# Fitting an antibody to a SiaC family protein

A lysine, long, flexible and positively charged, sat on a helix of our target, a SiaC family regulatory phosphoprotein domain-containing protein from Bacteroidota. Our binder was an antibody Fv with a heavy chain (HC) and a light chain (LC), each numbered sequentially.

The target, possibly one domain of the protein: MPEKLIIDSTEDTPKVIFDAENKIFQISERSLPENAIGFYESLLNWLTQYSKNPIELTIFDFKLEYFNTASAKQIAKILLILENIGKKKNVVINWYFKKEDADMLSSGTRFSKLINLNFNFAEY

The starting antibody: VH: QVQLVQSGAEVKKPGASVKVSCKAFGYTFTDYLIHWVRQAPGQGLEWVGWIGPEDGSTKYAQKFQGRVTMTRDTSISTAYMELSRLRSDDTAVYYCARDLEEEDFGIFAVWGQGTMVTVSS VL: DIQMTQSPSSVSASVGDRVTIACRASQDIYKFLNWYQQRPGKAPQLLIYAADKLQSGVPSRFSGSGSGTDFTLTINSLQPEDFATYYCQQYFKNPTTFGGGTKLEIK

Co-folded model of the target and the binder:
Amino acid sequence: MPEKLIIDSTEDTPKVIFDAENKIFQISERSLPENAIGFYESLLNWLTQYSKNPIELTIFDFKLEYFNTASAKQIAKILLILENIGKKKNVVINWYFKKEDADMLSSGTRFSKLINLNFNFAEY
Amino acid sequence: QVQLVQSGAEVKKPGASVKVSCKAFGYTFTDYLIHWVRQAPGQGLEWVGWIGPEDGSTKYAQKFQGRVTMTRDTSISTAYMELSRLRSDDTAVYYCARDLEEEDFGIFAVWGQGTMVTVSS
Amino acid sequence: DIQMTQSPSSVSASVGDRVTIACRASQDIYKFLNWYQQRPGKAPQLLIYAADKLQSGVPSRFSGSGSGTDFTLTINSLQPEDFATYYCQQYFKNPTTFGGGTKLEIK
């Protein structure tokens, strides 16, 4: 089980909390990194290590106000790792969207149709 | 003109398998999902699943999991749906369908003409 | 699975009438609802998508409304070619599911 990964948000990068001990898995705020591959590399590495011995139920929260196209590709990679975990343990995705944000809701529904995981959609 | 053309009608006995083809025209075959939807006589429409033609990825409705296999041949822009261990309640018209836009998963704007599959003893 | 309930199951109307067909979802599907027309012996054809967006080439006498769980299809000034069965479909969650259909008969 990897050590927790906590990244404070910046104006252009999201807040990240990956803490398996406390069962918190969250990416929030905005994702507009200039180098999306570079920013998300540590997240993908963490999740790859986590996938070797995941907890029984992983509840993963996406609470993004906005993300650009480069971030969407990285989010897809995250979801593919979580889908693999879902073959042996329980994984649930909570996809948050602000009321009236039809674009964020549509983004989540597209992912939910491509990824074989249970998605819950939650307004805030 | 965007068009989907399906193979002809099939008559099968219970326990057999059927493979229906769907050939795409007038667009880039690998850019869109191909969905399969069936309609039993006098009944509504029922989604069977989809195939992503670029990578061959599939998603099946739970009801058909273990009995349906969707494949494609990108060199001839053709998708296939095979249903095994046929029962009389599999008697239906089977349609292939394409989304309105590449990102519109489930808005069936283009339909094949349908393939009648009759399962009788 | 999300159940879609259509009403009425059939309706008879005259040319020039206004017809309203209802569709109810068993849970909130926001605006992820489509309407299809199916003529006898033909494949379905998309009329309305995203609850209220008219598909290209569909006559303006067709319109859709609603969000959440309650949706309607309205045909203003019914024409003879509108004789068909109409289906709603939710595409919010897999499996995508359809209503049982409403058969429209022209008197």

Every structure here was a computed model, and every binding outcome a prediction drawn from those models, with nothing measured. Each trial edited the best design so far, which we'll call the template.

## Trial 1: LC N to S at position 94

We began in CDR-L3, trading an amide for a small hydroxyl. The starting antibody had no reliable placement on the target, so LC N94 had no known partners. The variant was expected to bind more weakly than the template. It too lacked a reliable placement, leaving no contacts to explain why.

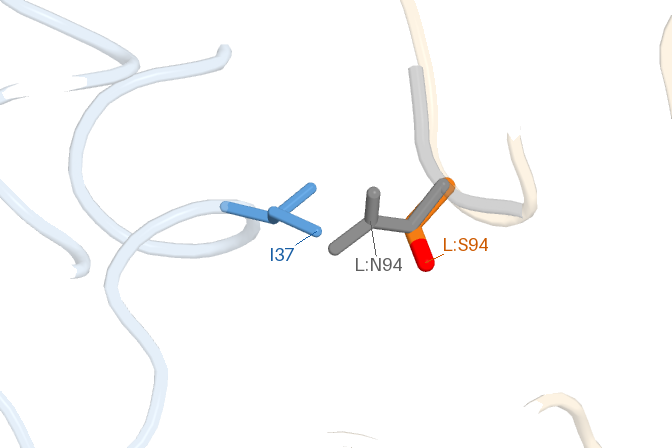
LC N to S at position 94 near target I37, with the old binder laid onto the new pose (old side chain gray, new orange, target residues blue). Throughout, dashed lines are the polar contacts of just the one model drawn; the text counts only contacts that most of the models share.

## Trial 2: HC W to V at position 50 and E to Y at position 103

Here CDR-H2 lost an aromatic ring and CDR-H3 exchanged an acid for one, both at positions with unknown contacts. Predicted binding deteriorated. The pose stayed uncertain, and neither edit could be blamed alone.

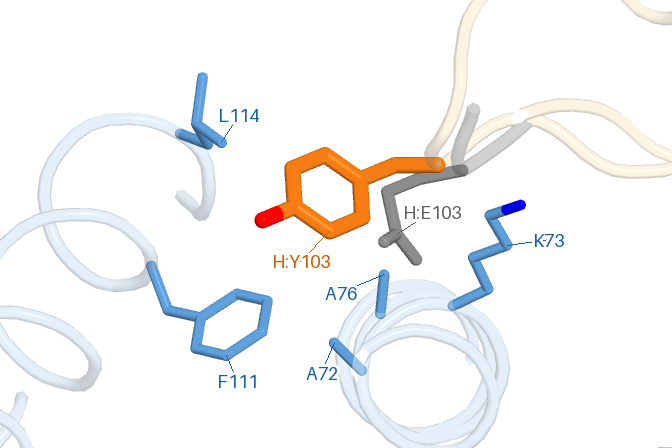
HC E to Y at position 103, with target A72, K73, A76, F111 and L114 and the old binder laid onto the new pose.

## Trial 3: LC F to L at position 92

LC F92, also without assignable partners, became a smaller, branched hydrophobic residue. The prediction classed this edit as affinity-reducing. Perhaps the ring mattered, but no dependable pose emerged to support that idea.

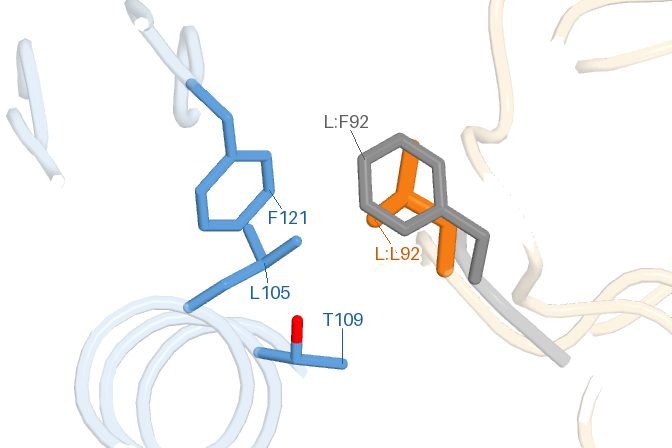
LC F to L at position 92, with target L105, T109 and F121.

## Trial 4: LC Y to Q at position 91 and N to E at position 94

An amide and an acid replaced two CDR-L3 residues whose contacts were unresolved. What did that do? It lowered predicted affinity. The model again offered no clear explanation, and the starting antibody remained our template.

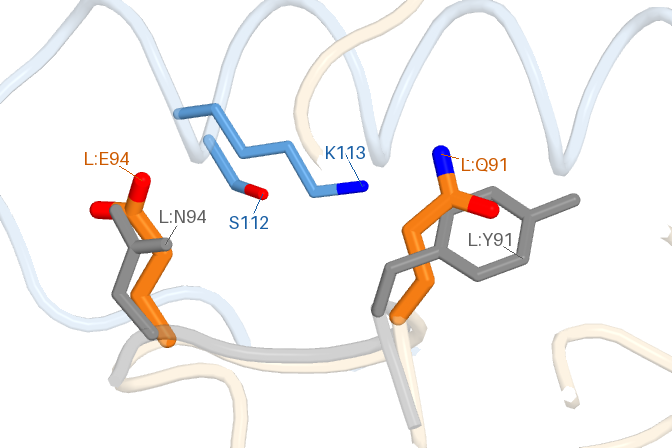
LC Y to Q at position 91 and N to E at position 94, with target S112 and K113.

## Trial 5: LC F to Y at position 32

This edit added a hydroxyl to a CDR-L1 ring with no established partners. The variant was expected to bind more tightly, and it became the template. Now we had a credible pose, with LC Y32 resting against L105 and T109 on the target helix. Tyrosine plausibly suited that partly greasy, partly polar patch, although no hydrogen bond from its hydroxyl was identified.

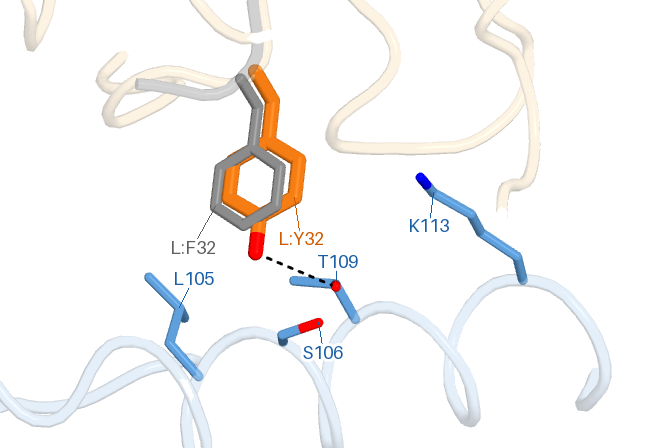
LC F to Y at position 32, with target L105, S106, T109 and K113.

## Trial 6: LC Y to F at position 91

Next, a hydroxyl came off LC Y91, which made a backbone hydrogen bond to target K113. Modelled binding deteriorated sharply, and the pose became unreliable. A backbone bond should not need that hydroxyl, so the contact did not explain the loss.

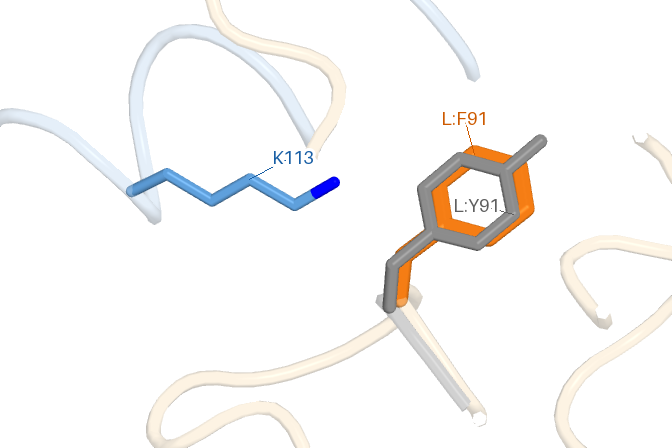
LC Y to F at position 91, laid onto the template's pose beside target K113.

## Trial 7: HC F to P at position 105 and LC Y to D at position 91

HC F105, in CDR-H3, lay against target R110, K113 and L114, and both it and LC Y91 made backbone hydrogen bonds to K113. The pair of edits was predicted to be affinity-enhancing, and both were carried forward.

The backbone bonds survived, and HC P105 still touched target K113. That lysine gained salt bridges to LC D91 and HC D104, while LC K93 gained a hydrogen bond to the backbone of target F119. Proline may have shaped the loop while aspartate supplied a complementary charge, but their contributions could not be separated.

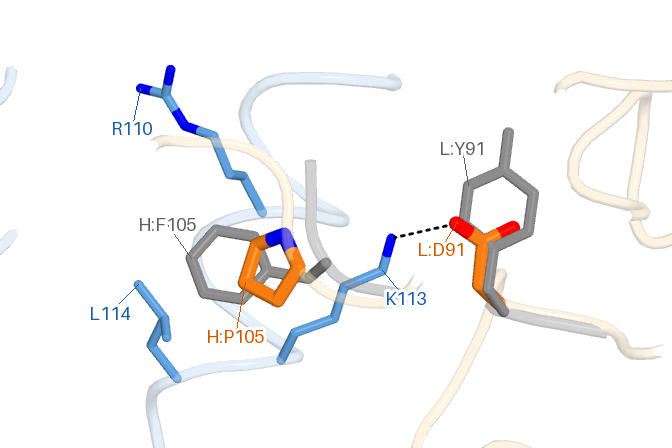
HC F to P at position 105 and LC Y to D at position 91, with target R110, K113 and L114.

## Trial 8: HC E to D at position 103

HC E103 only grazed target R110. What did shortening the acid do? It left predicted affinity about the same, and the template stood. HC D103 formed a salt bridge and a backbone hydrogen bond with that arginine, but the cost of shedding water may have offset them.

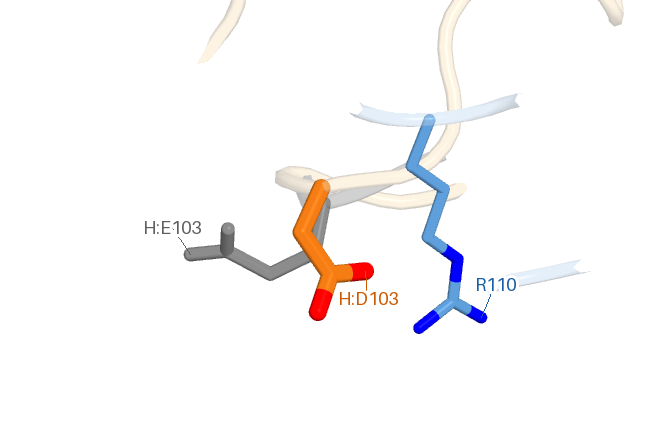
HC E to D at position 103, with target R110.

## Trial 9: HC P to Y at position 105 and I to D at position 107

HC P105 touched and hydrogen-bonded to target K113, whereas HC I107 had no lasting target contact. The variant was expected to bind far more weakly than the template.

HC Y105 lay across target R110, K113 and L114, HC D107 found no steady partner, and HC E103 gained a salt bridge to R110. However, target K113 lost its bridges to HC D104 and LC D91. That probably outweighed the gains, though either edit could have been responsible.

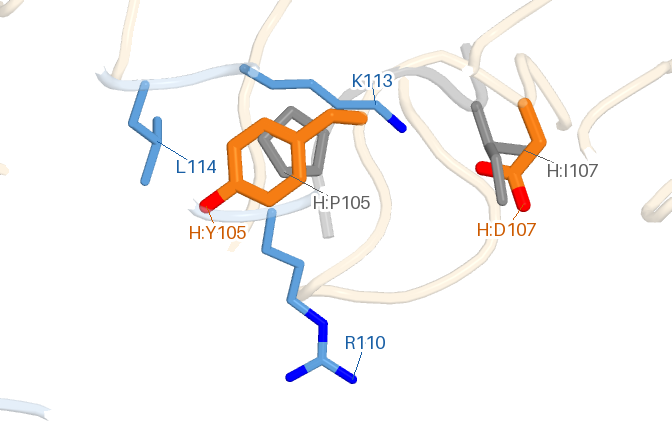
HC P to Y at position 105 and I to D at position 107, with target R110, K113 and L114.

## Trial 10: HC P to E at position 105

The proline against target K113 now became a flexible acid. Computed binding fell steeply, and no trustworthy pose remained. An opposite charge near the lysine apparently could not substitute for proline's shape.

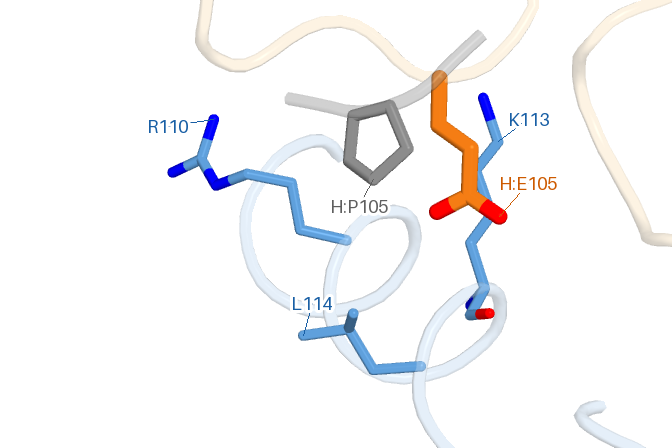
HC P to E at position 105, with target R110, K113 and L114.

## Trial 11: HC P to W at position 105

The same proline, beside target K113, gave way to the largest aromatic side chain. This edit was predicted to be strongly affinity-reducing. HC W105 kept the backbone bond and touched target R110, K113 and L114, but HC D104 lost its salt bridge to K113. As with tyrosine and glutamate, losing a compact, rigid residue may have disturbed the loop.

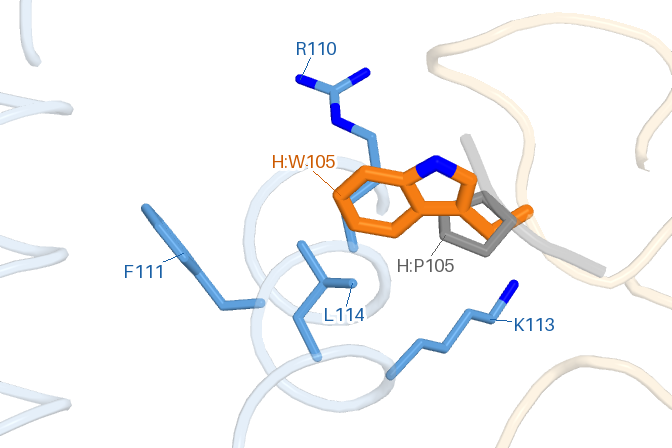
HC P to W at position 105, with target R110, F111, K113 and L114.

## Trial 12: LC N to L at position 94

LC N94 hydrogen-bonded to the backbone of target K113. What did a similarly sized nonpolar residue do? It raised predicted affinity, and the edit joined the template.

LC L94 nestled against target K113, and HC D104 gained a salt bridge to target R110, although LC K93 lost its bond to target F119. Lysine has a long hydrocarbon stem, and covering it probably suited leucine better than any polar residue tried here.

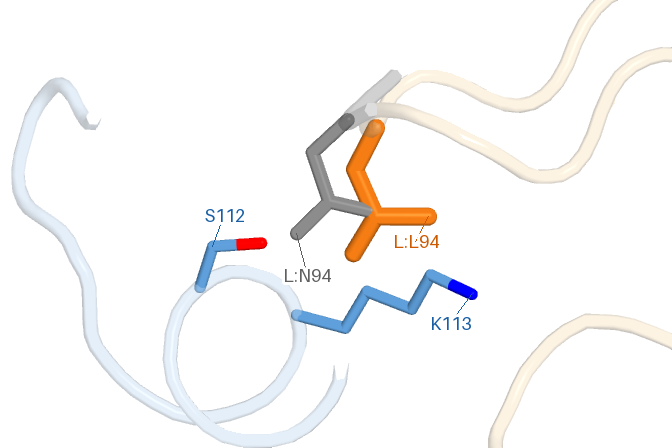
LC N to L at position 94, with target S112 and K113.

## Trial 13: LC Y to W at position 32

LC Y32 leaned on target L105 and T109. With tryptophan there, the antibody was expected to bind much more weakly. Its placement became uncertain. Since phenylalanine had also fared worse than tyrosine, the position seemed to favor both tyrosine's size and its hydroxyl.

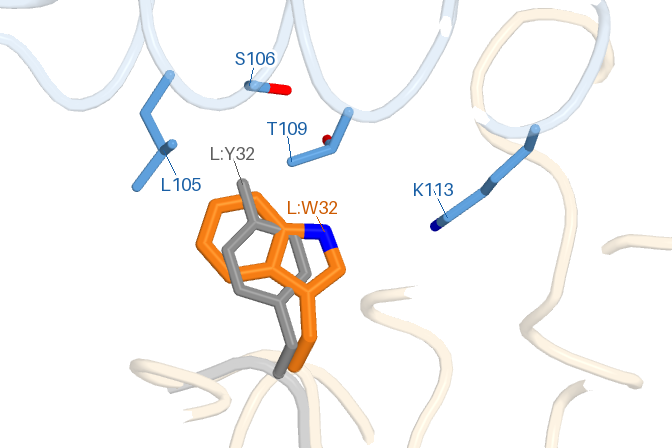
LC Y to W at position 32, with target L105, S106, T109 and K113.

## Trial 14: LC D to R at position 91 and F to M at position 92

LC D91 held target K113 through a salt bridge and a backbone bond, while LC F92 contacted target T109 and F121. Predicted binding deteriorated badly, leaving no convincing pose. Arginine may have repelled the lysine, but losing the neighboring ring could also have mattered.

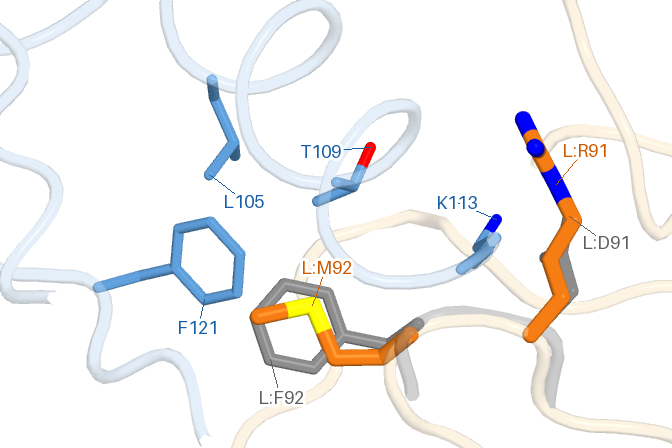
LC D to R at position 91 and F to M at position 92, laid onto the template's pose with target L105, T109, K113 and F121.

## Trial 15: LC L to D at position 94

An acid replaced the leucine lying against target K113. The prediction classed this as strongly affinity-reducing. LC D94 merely brushed target S112 and K113, and HC D104 lost its bridge to target R110. This position seemed to call for nonpolar contact, even beside a positive residue.

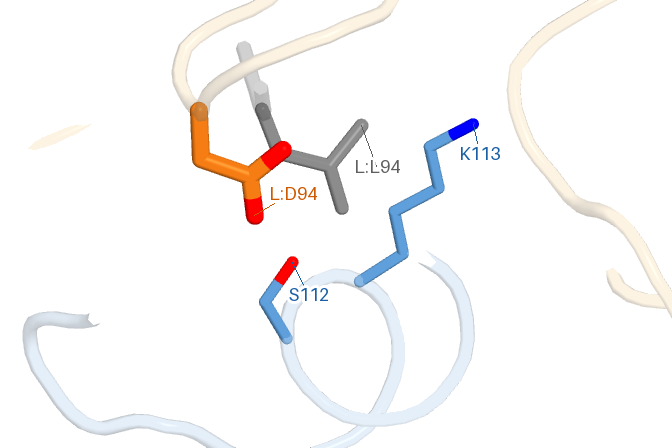
LC L to D at position 94, with target S112 and K113.

## Trial 16: HC P to E at position 105 and LC D to W at position 91

HC P105 touched target K113 and L114, LC D91 paired with the lysine's charge, and both made backbone bonds to it. What did replacing them do? It greatly lowered predicted affinity. With no secure pose, we could only suspect that losing the proline, the salt bridge or both was responsible.

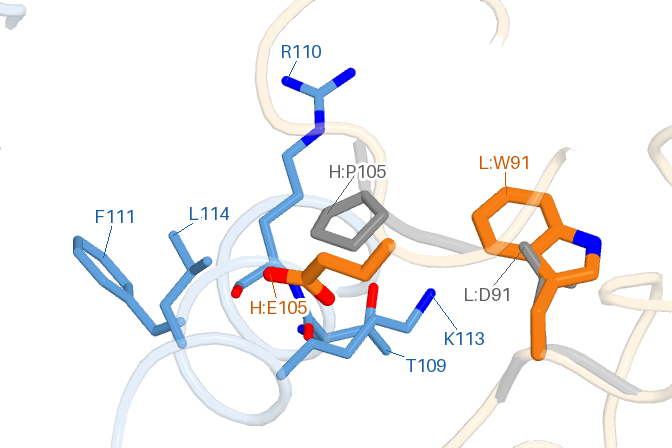
HC P to E at position 105 and LC D to W at position 91, laid onto the template's pose with target T109, R110, F111, K113 and L114.

## What this target wanted

The best design came from trial 12. It carried HC P105 with LC Y32, D91 and L94, had a confidently modelled interface, and was predicted to bind far better than the start.

Its sequence: VH: QVQLVQSGAEVKKPGASVKVSCKAFGYTFTDYLIHWVRQAPGQGLEWVGWIGPEDGSTKYAQKFQGRVTMTRDTSISTAYMELSRLRSDDTAVYYCARDLEEEDPGIFAVWGQGTMVTVSS VL: DIQMTQSPSSVSASVGDRVTIACRASQDIYKYLNWYQQRPGKAPQLLIYAADKLQSGVPSRFSGSGSGTDFTLTINSLQPEDFATYYCQQDFKLPTTFGGGTKLEIK

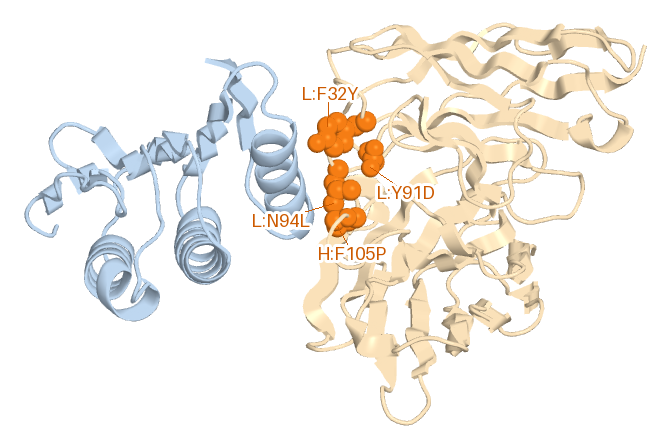
The whole final complex, with the target pale blue, the binder pale orange and side chains that differ from the start as orange spheres.

So we came back to our lysine. The predictions favored surrounding target K113 with an acid at LC 91, a nonpolar leucine at LC 94 and a compact proline at HC 105. Along the helix, they favored tyrosine at LC 32 against target L105 and T109 and, less conclusively, phenylalanine at LC 92 against target T109 and F121.

Other contacts, never tested individually, completed the interface. HC D104 paired with target R110, HC W50 engaged target K113 and L114, and HC K59 reached target S112, I115 and N116. LC Y30 covered target F97 and L105, and LC K93 touched target F121.

The predictions argued against aromatics or glutamate at HC 105, polar residues at LC 94, phenylalanine or tryptophan at LC 32, and combinations that removed the acid at LC 91. Above all, they favored meeting the lysine's charge and its hydrocarbon stem, each from the position suited to it.